The target is a replication initiation protein from Acinetobacter, or possibly one domain of it. The site is a largely helical surface bordered by strands and loops, where nonpolar side chains lie among charged ones.

Target sequence: MISFEPMIREKKYPVGTVAIQNKVAECFKSMTIDEKRILILSSPVARNIDATESDEIFISTGDFANECGIKPNSAYKQLELASKRLIDRSFSYINLREKRVRSNWVIDATYEDAGVSLRFTSIVLEMLKILDEFNPYTKYLSLIHI

Starting binder: DEEKAKGLVIALVIFDFVMEFLGEEFIEKVAEFLLEKYYGIKNAREEAKEAAEKAKEYTETGDSEPLEEFFDSLE

Here is the predicted structure of the unmutated complex.
């Protein structure tokens, strides 16, 4: 059982701000490397199509294998396992009305023949779009000019 | 109404990603980008240096309070 008793602090900051950082950061740090790879692979797609919660983002087995540095014949099961774990992830934050909101990272996953299609929640989509700005193999030149 | 709360949540996750996958040398540039995007501060070199120092502390210790205090002080 997870306890949420430290949702209120000494009012050094807005209460929701502190609670949000603690819960989201803990969830992200607990992710496996494969789950984080799904997020990294999703970020350029999310950015390119300006994805919304209605948009499916496809992660091919081939792309996942390349990101992991593994052989394709084991990549589908590893991708499937990572997506299943990611679907089970949730986080909580305190909104501006000081109410607890619980949200998921992923809305759903569709298991395709050659990959997995994922729909992400709006907060995660914003993270993915920003992450693409700093993706190590696509955006490092733009970071030099910021 | 939720953009500010989202910005801080996003910043913590982004700093963790940067430290894990890009490296410490990108923290200041990421901080400068986030300051412009969520706080409207252009050419925020001094602010980005301070935020980067606190972001690095967060990624190393898990203590986000100094970084949160810094971002809250910009309002």
């Amino acid at each position: 059982m997870i306890s949420f008793e430290p949702m209120i602090r000494e009012k050094k900051y807005p209460v929701g701000t502190v609670a949000i950082q603690n819960k989201v950061a803990e969830c992200f740090k607990s992710m496996t490397i494969d789950e984080k790879r799904i997020l990294i692979l999703s970020s350029p797609v999310a950015r390119n199509i300006d994805a919304t919660e209605s948009d499916e983002i496809f992660i091919s087995t081939g792309d996942f294998a390349n990101e992991c540095g593994i052989k394709p014949n084991s990549a589908y099961k590893q991708l499937e396992l990572a997506s299943k774990r990611l679907i089970d992830r949730s986080f909580s934050y305190i909104n501006l009305r000081e109410k607890r909101v619980r949200s998921n990272w992923v809305i759903d996953a569709t298991y395709e023949d050659a990959g997995v299609s994922l729909r992400f929640t709006s907060i995660v989509l914003e993270m993915l779009k920003i992450l693409d700005e700093f993706n190590p193999y696509t955006k490092y030149l733009s970071l030099i000019h910021i | 109404d939720e953009e500010k709360a989202k910005g801080l949540v996003i910043a913590l996750v982004i700093f963790d990603f940067v430290m894990e996958f890009l490296g410490e040398e990108f923290i200041e540039k990421v901080a400068e980008f986030l300051l412009e995007k969520y706080y409207g501060i252009k050419n925020a070199r001094e602010e980005a240096k301070e935020a980067a120092e606190k972001a690095k502390e967060y990624t190393e210790t898990g203590d986000s309070e100094p970084l949160e205090e810094f971002f809250d002080s910009l309002e």

The binder was a 75-residue, four-helix miniprotein. Its first helix lay across target Phe28, Ile40, Met127 and Leu131, its second met target Ile130 and Phe134, and its fourth reached target Tyr13 and Val18. Each round made one or more swaps in the parent sequence, the best binder so far. All structures and binding outcomes came from a prediction model, and none was measured experimentally.

## Round 1

The binder swaps were Lys29 to Val in helix 2, and Glu65 to Ile and Glu69 to Lys in helix 4. None of the old residues held a steady target contact. The result was a predicted loss, and the model could not place the variant with confidence. The altered surface charge may have mattered, but the contacts offered no explanation.

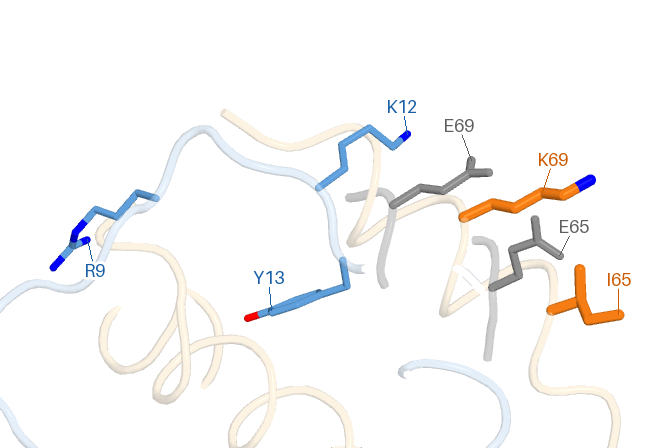
Glu65 to Ile and Glu69 to Lys near target Arg9, Lys12 and Tyr13, with old side chains gray, new ones orange and target residues blue. The close-ups each come from a single predicted structure, whose polar contacts are dashed; the text counts only contacts that most of the models share.

## Round 2

Binder Lys37, which lay against target Ile130 from helix 2, was changed to Tyr. Predicted binding stayed about the same, and the parent was retained. The ring took over that contact while binder Phe33 lost its own with target Ile130, suggesting that packing was merely redistributed.

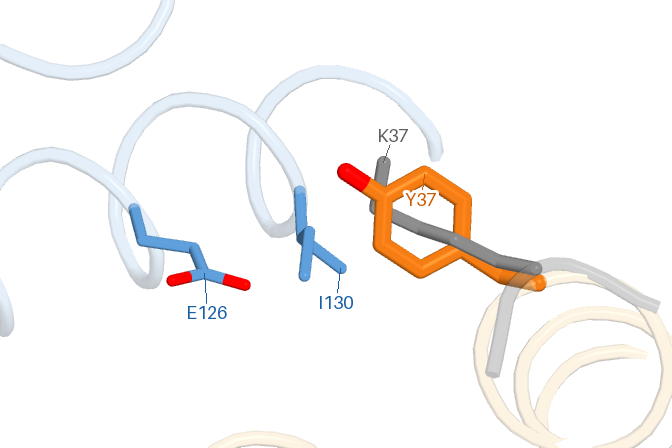
Lys37 to Tyr beside target Glu126 and Ile130.

## Round 3

Phe33 to Tyr added a hydroxyl to a helix 2 ring that touched target Ile130, Glu133 and Phe134. The modelled interaction was essentially unchanged, so the swap was not kept. Tyr met the same residues, and either ring apparently served.

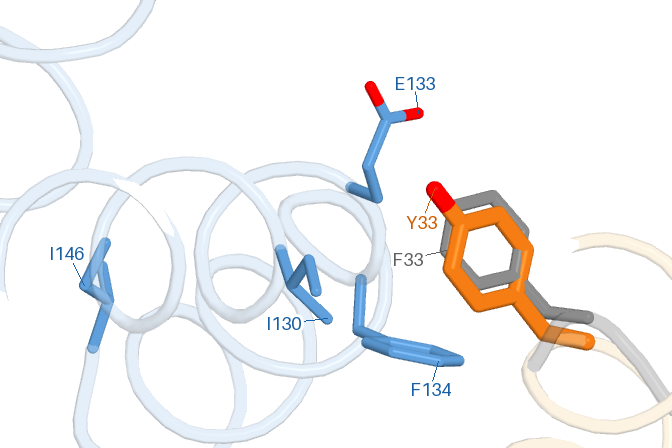
Phe33 to Tyr beside target Ile130, Glu133 and Phe134.

## Round 4

This round combined Asp16 to His, Phe17 to Leu and Lys29 to Glu. In helix 1, Asp16 had touched target Phe28 and Lys29, and Phe17 target Ile40 and Leu131. The binder's own Lys29 had no steady partner.

By the model, binding was about as likely as before, and the parent stood. His16 stayed on target Phe28, Glu29 reached target Phe134, and Leu17 met target Phe28, Lys36, Leu39 and Leu131. This nonpolar patch seemed to accept an aliphatic side chain in place of a ring.

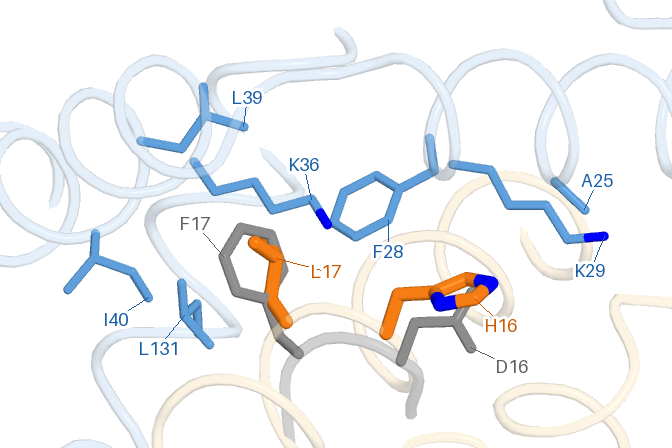
Phe17 to Leu and Asp16 to His among target Phe28, Lys29, Lys36, Leu39, Ile40 and Leu131.

## Round 5

Ile10 to Val shortened a helix 1 side chain resting on target Glu126 and Met127. There was no clear predicted change, and Ile stayed. Val still reached both residues, which probably made the missing carbon tolerable.

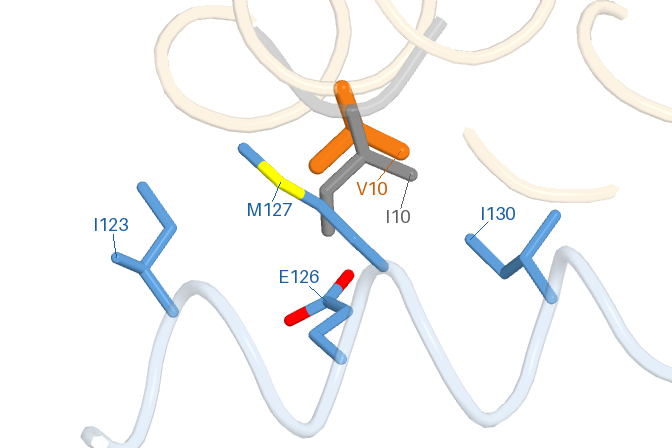
Ile10 to Val near target Ile123, Glu126, Met127 and Ile130.

## Round 6

Binder Lys6, in helix 1, was swapped for Met. It had leaned on target Ile123 and formed a salt bridge with target Glu126. The swap was predicted to be neutral and was not adopted. Met preserved the nonpolar contact without the charge, implying that the lysine's salt bridge contributed little.

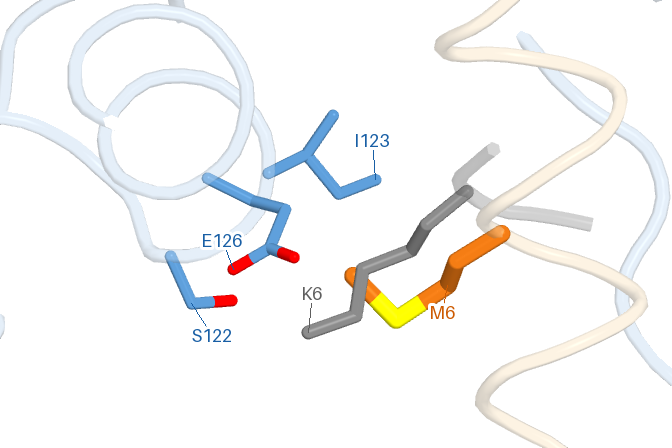
Lys6 to Met near target Ser122, Ile123 and Glu126.

## Round 7

Leu8 to Asn, Phe21 to Ile and Lys29 to Leu were made together. In helix 1, Leu8 had touched target Gln21, and Phe21 had sat among target Ile33, Lys36 and Ile40, while binder Lys29 lacked a steady contact.

The variant was much less likely to bind, by the model, which found no reliable placement for it. Removing the Phe21 ring was a plausible cause, since Ile is shorter and branched, but the swaps could not be separated.

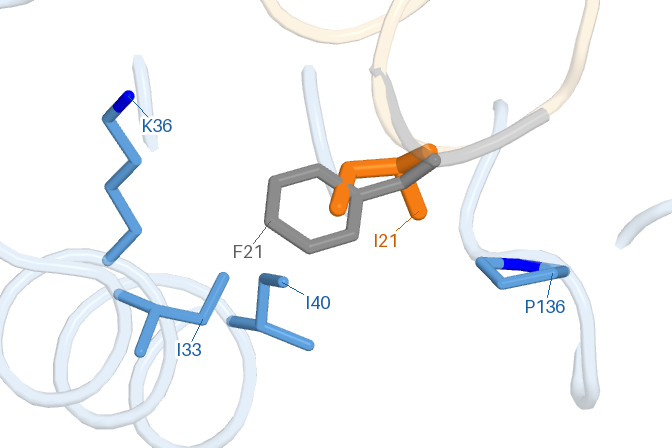
Phe21 to Ile near target Ile33, Lys36 and Ile40, with the variant laid onto the earlier design's pose.

## Round 8

Glu68 to Leu replaced a helix 4 residue that rested on target Val18. The modelled interaction got stronger, and this variant became the parent sequence.

Leu68 packed against target Gln21. Farther away, binder Leu22 traded target Pro136 for Tyr137 and Leu141, and binder Phe26 also reached target Tyr137. A carboxylate is costly to shield from water, so a nonpolar side chain probably suited this face of the target helix better.

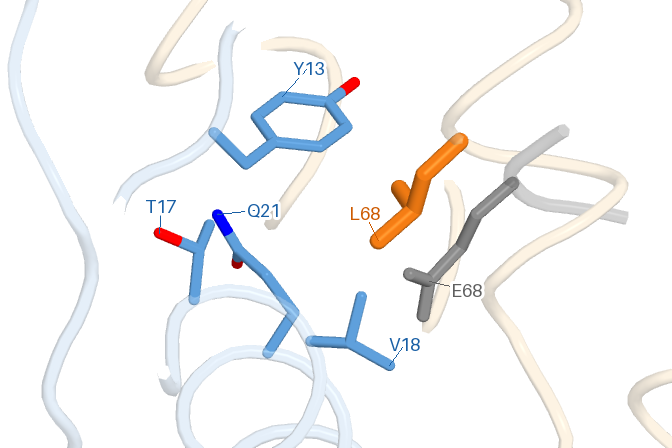
Glu68 to Leu beside target Tyr13, Thr17, Val18 and Gln21.

## Round 9

Ile10 to Val returned, alongside Glu25 to Asp and Val30 to Ser in helix 2. Ile10 now touched target Ile123, Glu126 and Met127, Val30 touched target Phe134, and Glu25 had no steady partner. The set was predicted to weaken binding and was dropped.

Val10 held only target Met127, Ser30 remained against target Phe134, and Asp25 stayed free. Val10 alone had been neutral in an earlier parent, so the cost may have come from the combination, or from placing polar Ser against an aromatic ring.

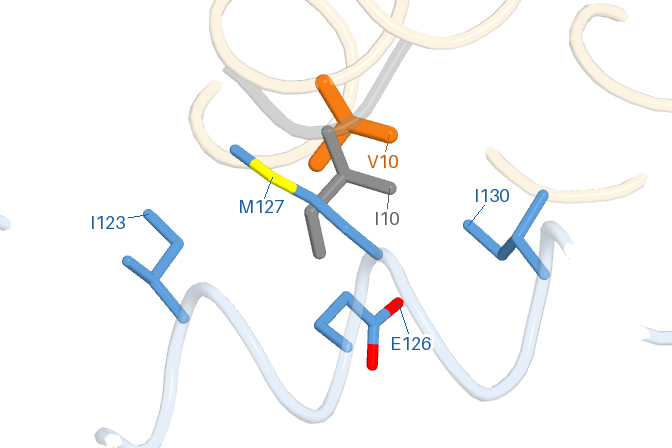
Ile10 to Val near target Ile123, Glu126, Met127 and Ile130.

## Round 10

Binder Glu20, in helix 1, both packed against target Lys36 and formed a salt bridge with it. Swapping it for Leu was predicted to destabilize the complex, and Glu was kept.

Leu still touched the lysine but could not pair with its charge, and binder Leu22 lost target Tyr137 and Leu141. Unlike the glutamate in round 8, this one had an oppositely charged partner, which probably explains its value.

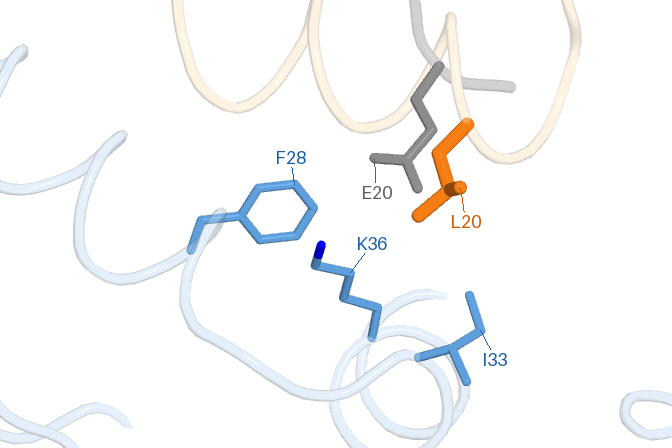
Glu20 to Leu near target Phe28, Ile33 and Lys36.

## Round 11

Lys6 to Arg revisited a binder residue that, in the current parent, touched only target Ile123. The swap gave a predicted gain and was carried forward.

Arg kept that packing and formed a salt bridge with target Glu126. Binder Asp72 also reached target Lys12, although binder Leu22 and Phe26 left target Tyr137. Since losing the charge had been neutral in round 6, the benefit probably reflected arginine's longer reach and broad guanidinium group more than charge alone.

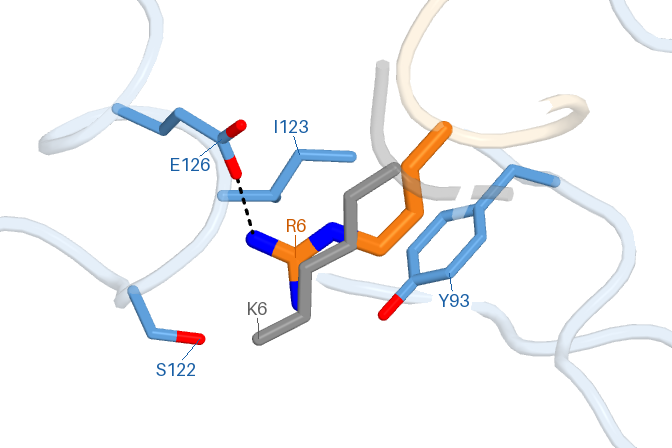
Lys6 to Arg near target Tyr93, Ile123 and Glu126.

## Round 12

The swaps were Leu22 to Tyr at the end of helix 1, and Phe26 to Arg and Phe33 to Tyr in helix 2. Leu22 had touched target Phe134, Phe26 had grazed target Lys139, and Phe33 had met target Ile130, Glu133 and Phe134. Together they were predicted to strengthen binding, and all three entered the parent sequence.

Tyr22 hydrogen-bonded to the backbone of target Leu131 and lay against that residue and target Phe134, Asn135 and Pro136. Arg26 rested on target Pro136, while Tyr33 kept target Ile130 and Phe134. A ring that both covers a loop and bonds to the nearby backbone offered a likely explanation, although Tyr22 was never tested alone.

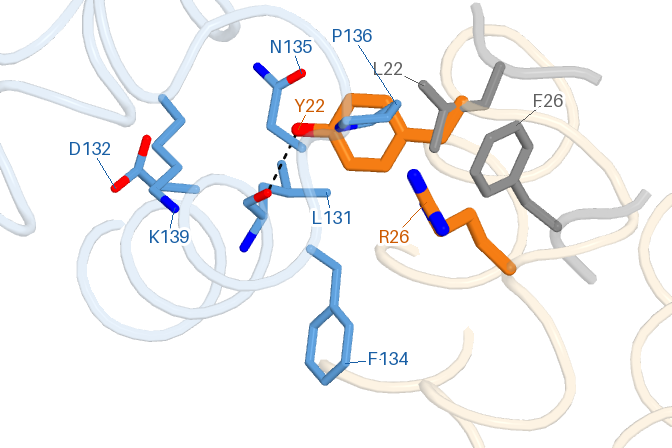
Leu22 to Tyr and Phe26 to Arg near target Leu131, Phe134, Asn135, Pro136 and Lys139.

## Round 13

Glu2 to Val, Phe21 to Trp and Tyr38 to Ile were combined. Glu2 had only brushed target Leu96, Phe21 had packed among target Ile33, Lys36 and Ile40, and Tyr38 had hydrogen-bonded to target Glu126 and touched target Ile130. A large predicted loss followed, leaving the parent unchanged.

Val2 settled on target Leu96, but Trp21 exchanged target Ile40 for Arg37, and Ile38 made no steady contact. Poor fit of the larger ring and loss of the tyrosine's hydrogen bond could both have contributed.

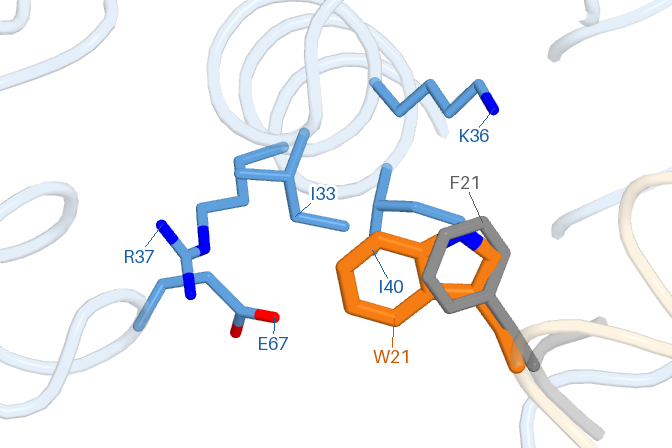
Phe21 to Trp near target Ile33, Lys36, Arg37 and Ile40.

## Round 14

Leu12 to Gln altered a helix 1 residue lying against target Gln21. By the model, the variant was more likely to bind, and it became the parent.

Gln12 kept the packing and added a hydrogen bond to the backbone of target Gln21. Binder Ser64 also engaged target Gln21 and the backbone of target Val18, while binder Thr59 lost a hydrogen bond to target Lys29. The amide probably helped by satisfying a polar group that Leu could only cover.

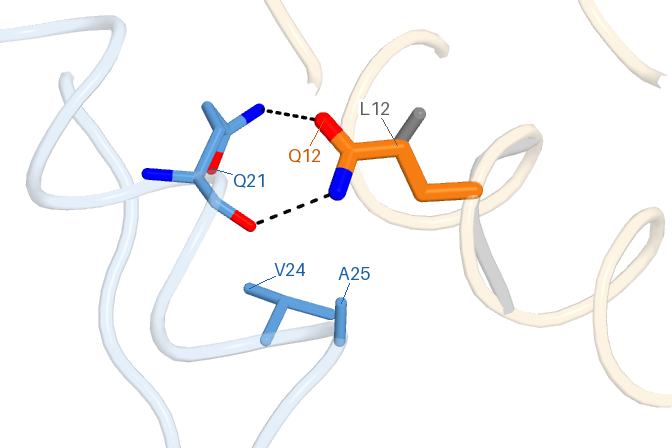
Leu12 to Gln beside target Gln21, Val24 and Ala25.

## Round 15

This variant carried Ile14 to Val, Phe17 to Met and Glu65 to Ser. Ile14 had contacted target Met127, Ile130 and Leu131, Phe17 target Phe28, Leu39, Ile40 and Leu131, and Glu65 target Val18. Modelled binding held steady, and none was retained.

Val14 lost target Leu131, Met17 lay among target Phe28, Trp105 and Leu131, and Ser65 only skimmed target Val18. Binder Phe21 gained target Phe28 and Leu131, so repacking may have compensated for the smaller side chains.

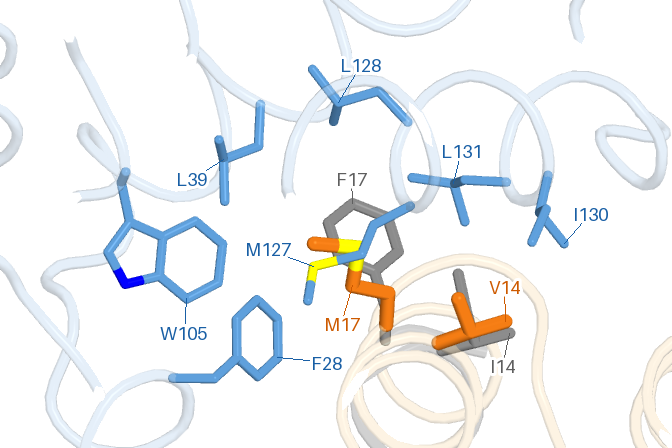
Phe17 to Met and Ile14 to Val among target Phe28, Trp105, Met127, Ile130 and Leu131.

## Round 16

Phe17 to Met was repeated with Tyr22 to Phe and Asp72 to Asn. Phe17 had occupied the patch around target Phe28, and Tyr22 had bonded to the backbone of target Leu131. Asp72, in helix 4, had paired with target Arg9, bonded to the backbone of target Lys12 and touched target Tyr13. The modelled interaction got weaker, and the variant was set aside.

Met17 packed as in round 15. Phe22 still covered the loop but lacked the hydrogen bond, and Asn72 retained only target Tyr13. The lost polar interactions were the likelier cause, though their shares were unknown.

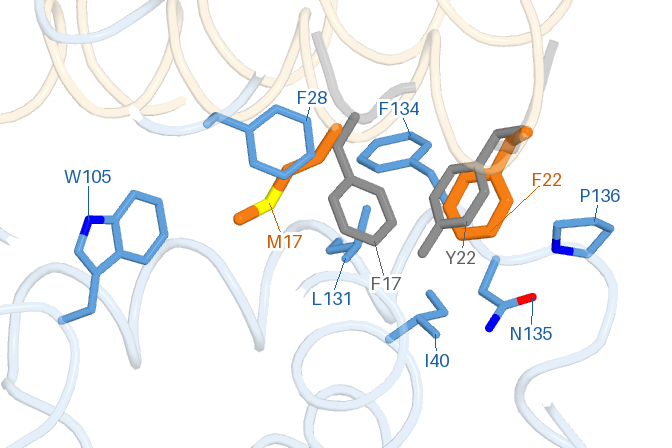
Tyr22 to Phe and Phe17 to Met near target Phe28, Trp105, Leu131, Phe134 and Pro136.

## Round 17

Ala5 to Ser, Phe21 to Tyr and Leu34 to Arg were tried together. Ala5 had touched target Asn95, Phe21 target Ile33, Lys36 and Ile40, and Leu34, only faintly, target Ile130. They were predicted to destabilize the complex severely and were discarded.

The binder adopted a different pose. Ser5 made only glancing contacts, Tyr21 lost target Lys36, and Arg34 reached target Met1 and Ile2 and paired with target Glu133. Every variant that replaced Phe21 had fared badly in the model, suggesting a close fit there, but each also carried other swaps.

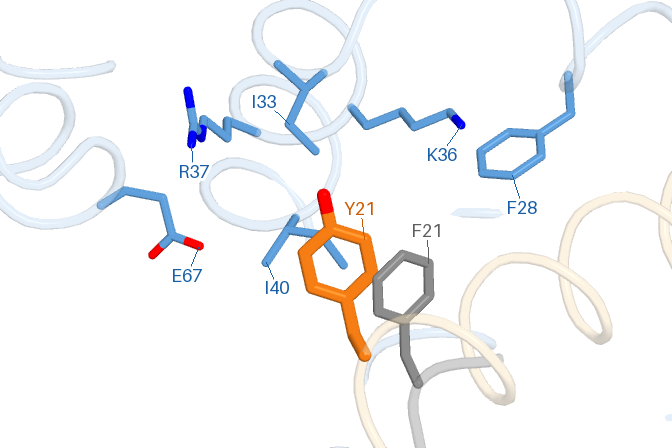
Phe21 to Tyr near target Phe28, Ile33, Lys36 and Ile40.

## Round 18

The swaps were Ile10 to Tyr, Tyr38 to Asn and Glu65 to Trp. Ile10 had rested on target Ile123, Glu126 and Met127, Tyr38 had hydrogen-bonded to target Glu126, and Glu65 had touched target Val18. The outcome was a predicted loss, so the parent remained.

Tyr10 bonded to target Glu126, Asn38 lost steady contact, and Trp65 lay on target Lys11 and Val18. Binder Ala5 left target Asn95, and binder Arg6 left target Tyr93 and Ile123. The bulkier Tyr10 may have displaced the start of helix 1, although the loss of Tyr38 could also have been responsible.

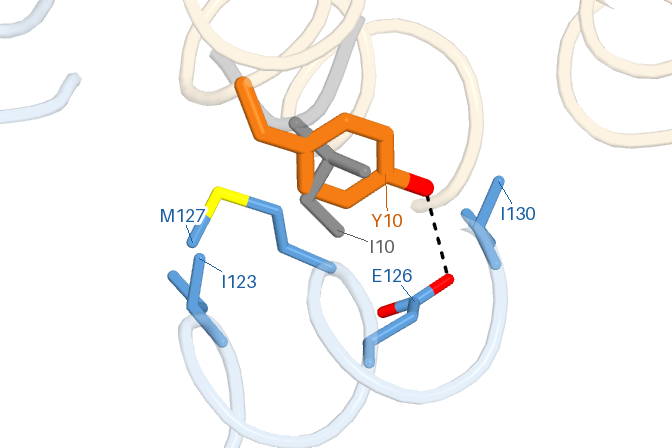
Ile10 to Tyr near target Ile123, Glu126, Met127 and Ile130.

## Round 19

Glu60 to Lys reversed the charge of a helix 3 residue with no steady target contact. The prediction hardly moved, and Glu was kept. Lys also made no steady contact, consistent with a position outside the interface.

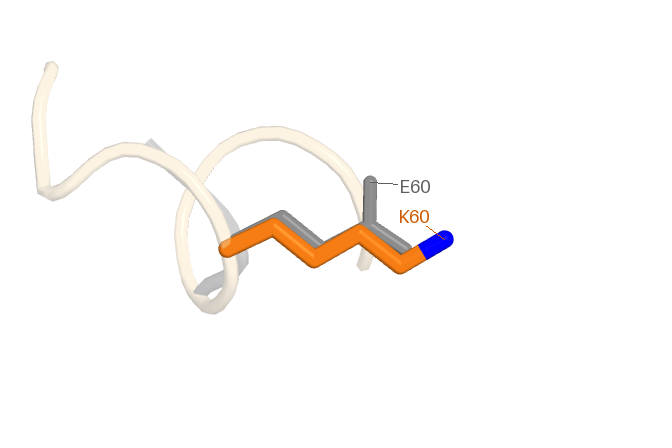
Glu60 to Lys, with no target residue close enough to be drawn.

## The final design

The best design was the parent sequence from round 14. It carried Lys6 to Arg, Leu12 to Gln, Leu22 to Tyr, Phe26 to Arg, Phe33 to Tyr and Glu68 to Leu. It showed a large predicted gain over the start, and its interface was modelled with confidence.

Final binder: DEEKARGLVIAQVIFDFVMEFYGEERIEKVAEYLLEKYYGIKNAREEAKEAAEKAKEYTETGDSEPLLEFFDSLE

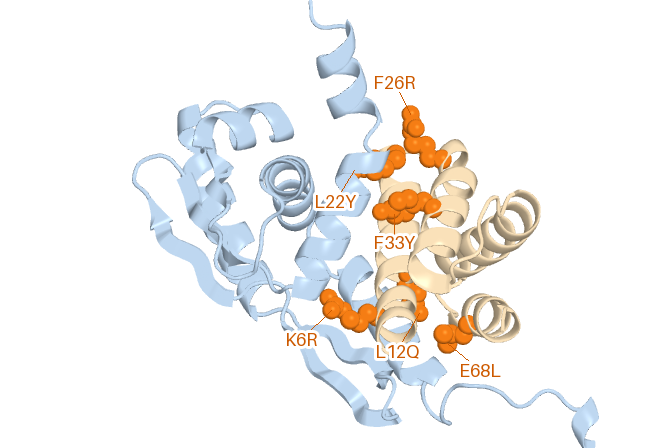
The whole final complex, with the target pale blue, the binder pale orange and the side chains that differ from the start as orange spheres.

## What the target wants from a binder

The predictions favored a nonpolar face on helix 1, with binder Ile10, Val13, Ile14, Phe17 and Phe21 covering target Phe28, Ile33, Ile40, Trp105, Met127 and Leu131. Binder positions 10, 14 and 17 accepted smaller nonpolar side chains in some variants, without a predicted gain. On helix 4, nonpolar Leu68 was preferred to Glu beside target Val18.

Around this core, the model favored polar groups with specific partners. Single swaps supported binder Arg6 at target Glu126, Gln12 at the backbone of target Gln21, and Glu20 at target Lys36. Combined swaps gave less certain support to binder Tyr22 at the backbone of target Leu131, Tyr38 at target Glu126, and Asp72 at target Arg9.

The predictions argued against removing the acid at binder position 20. With the caution that other swaps were always present, they also argued against replacing Phe21, putting Ser at 30, or giving up the polar groups at 22, 38 and 72.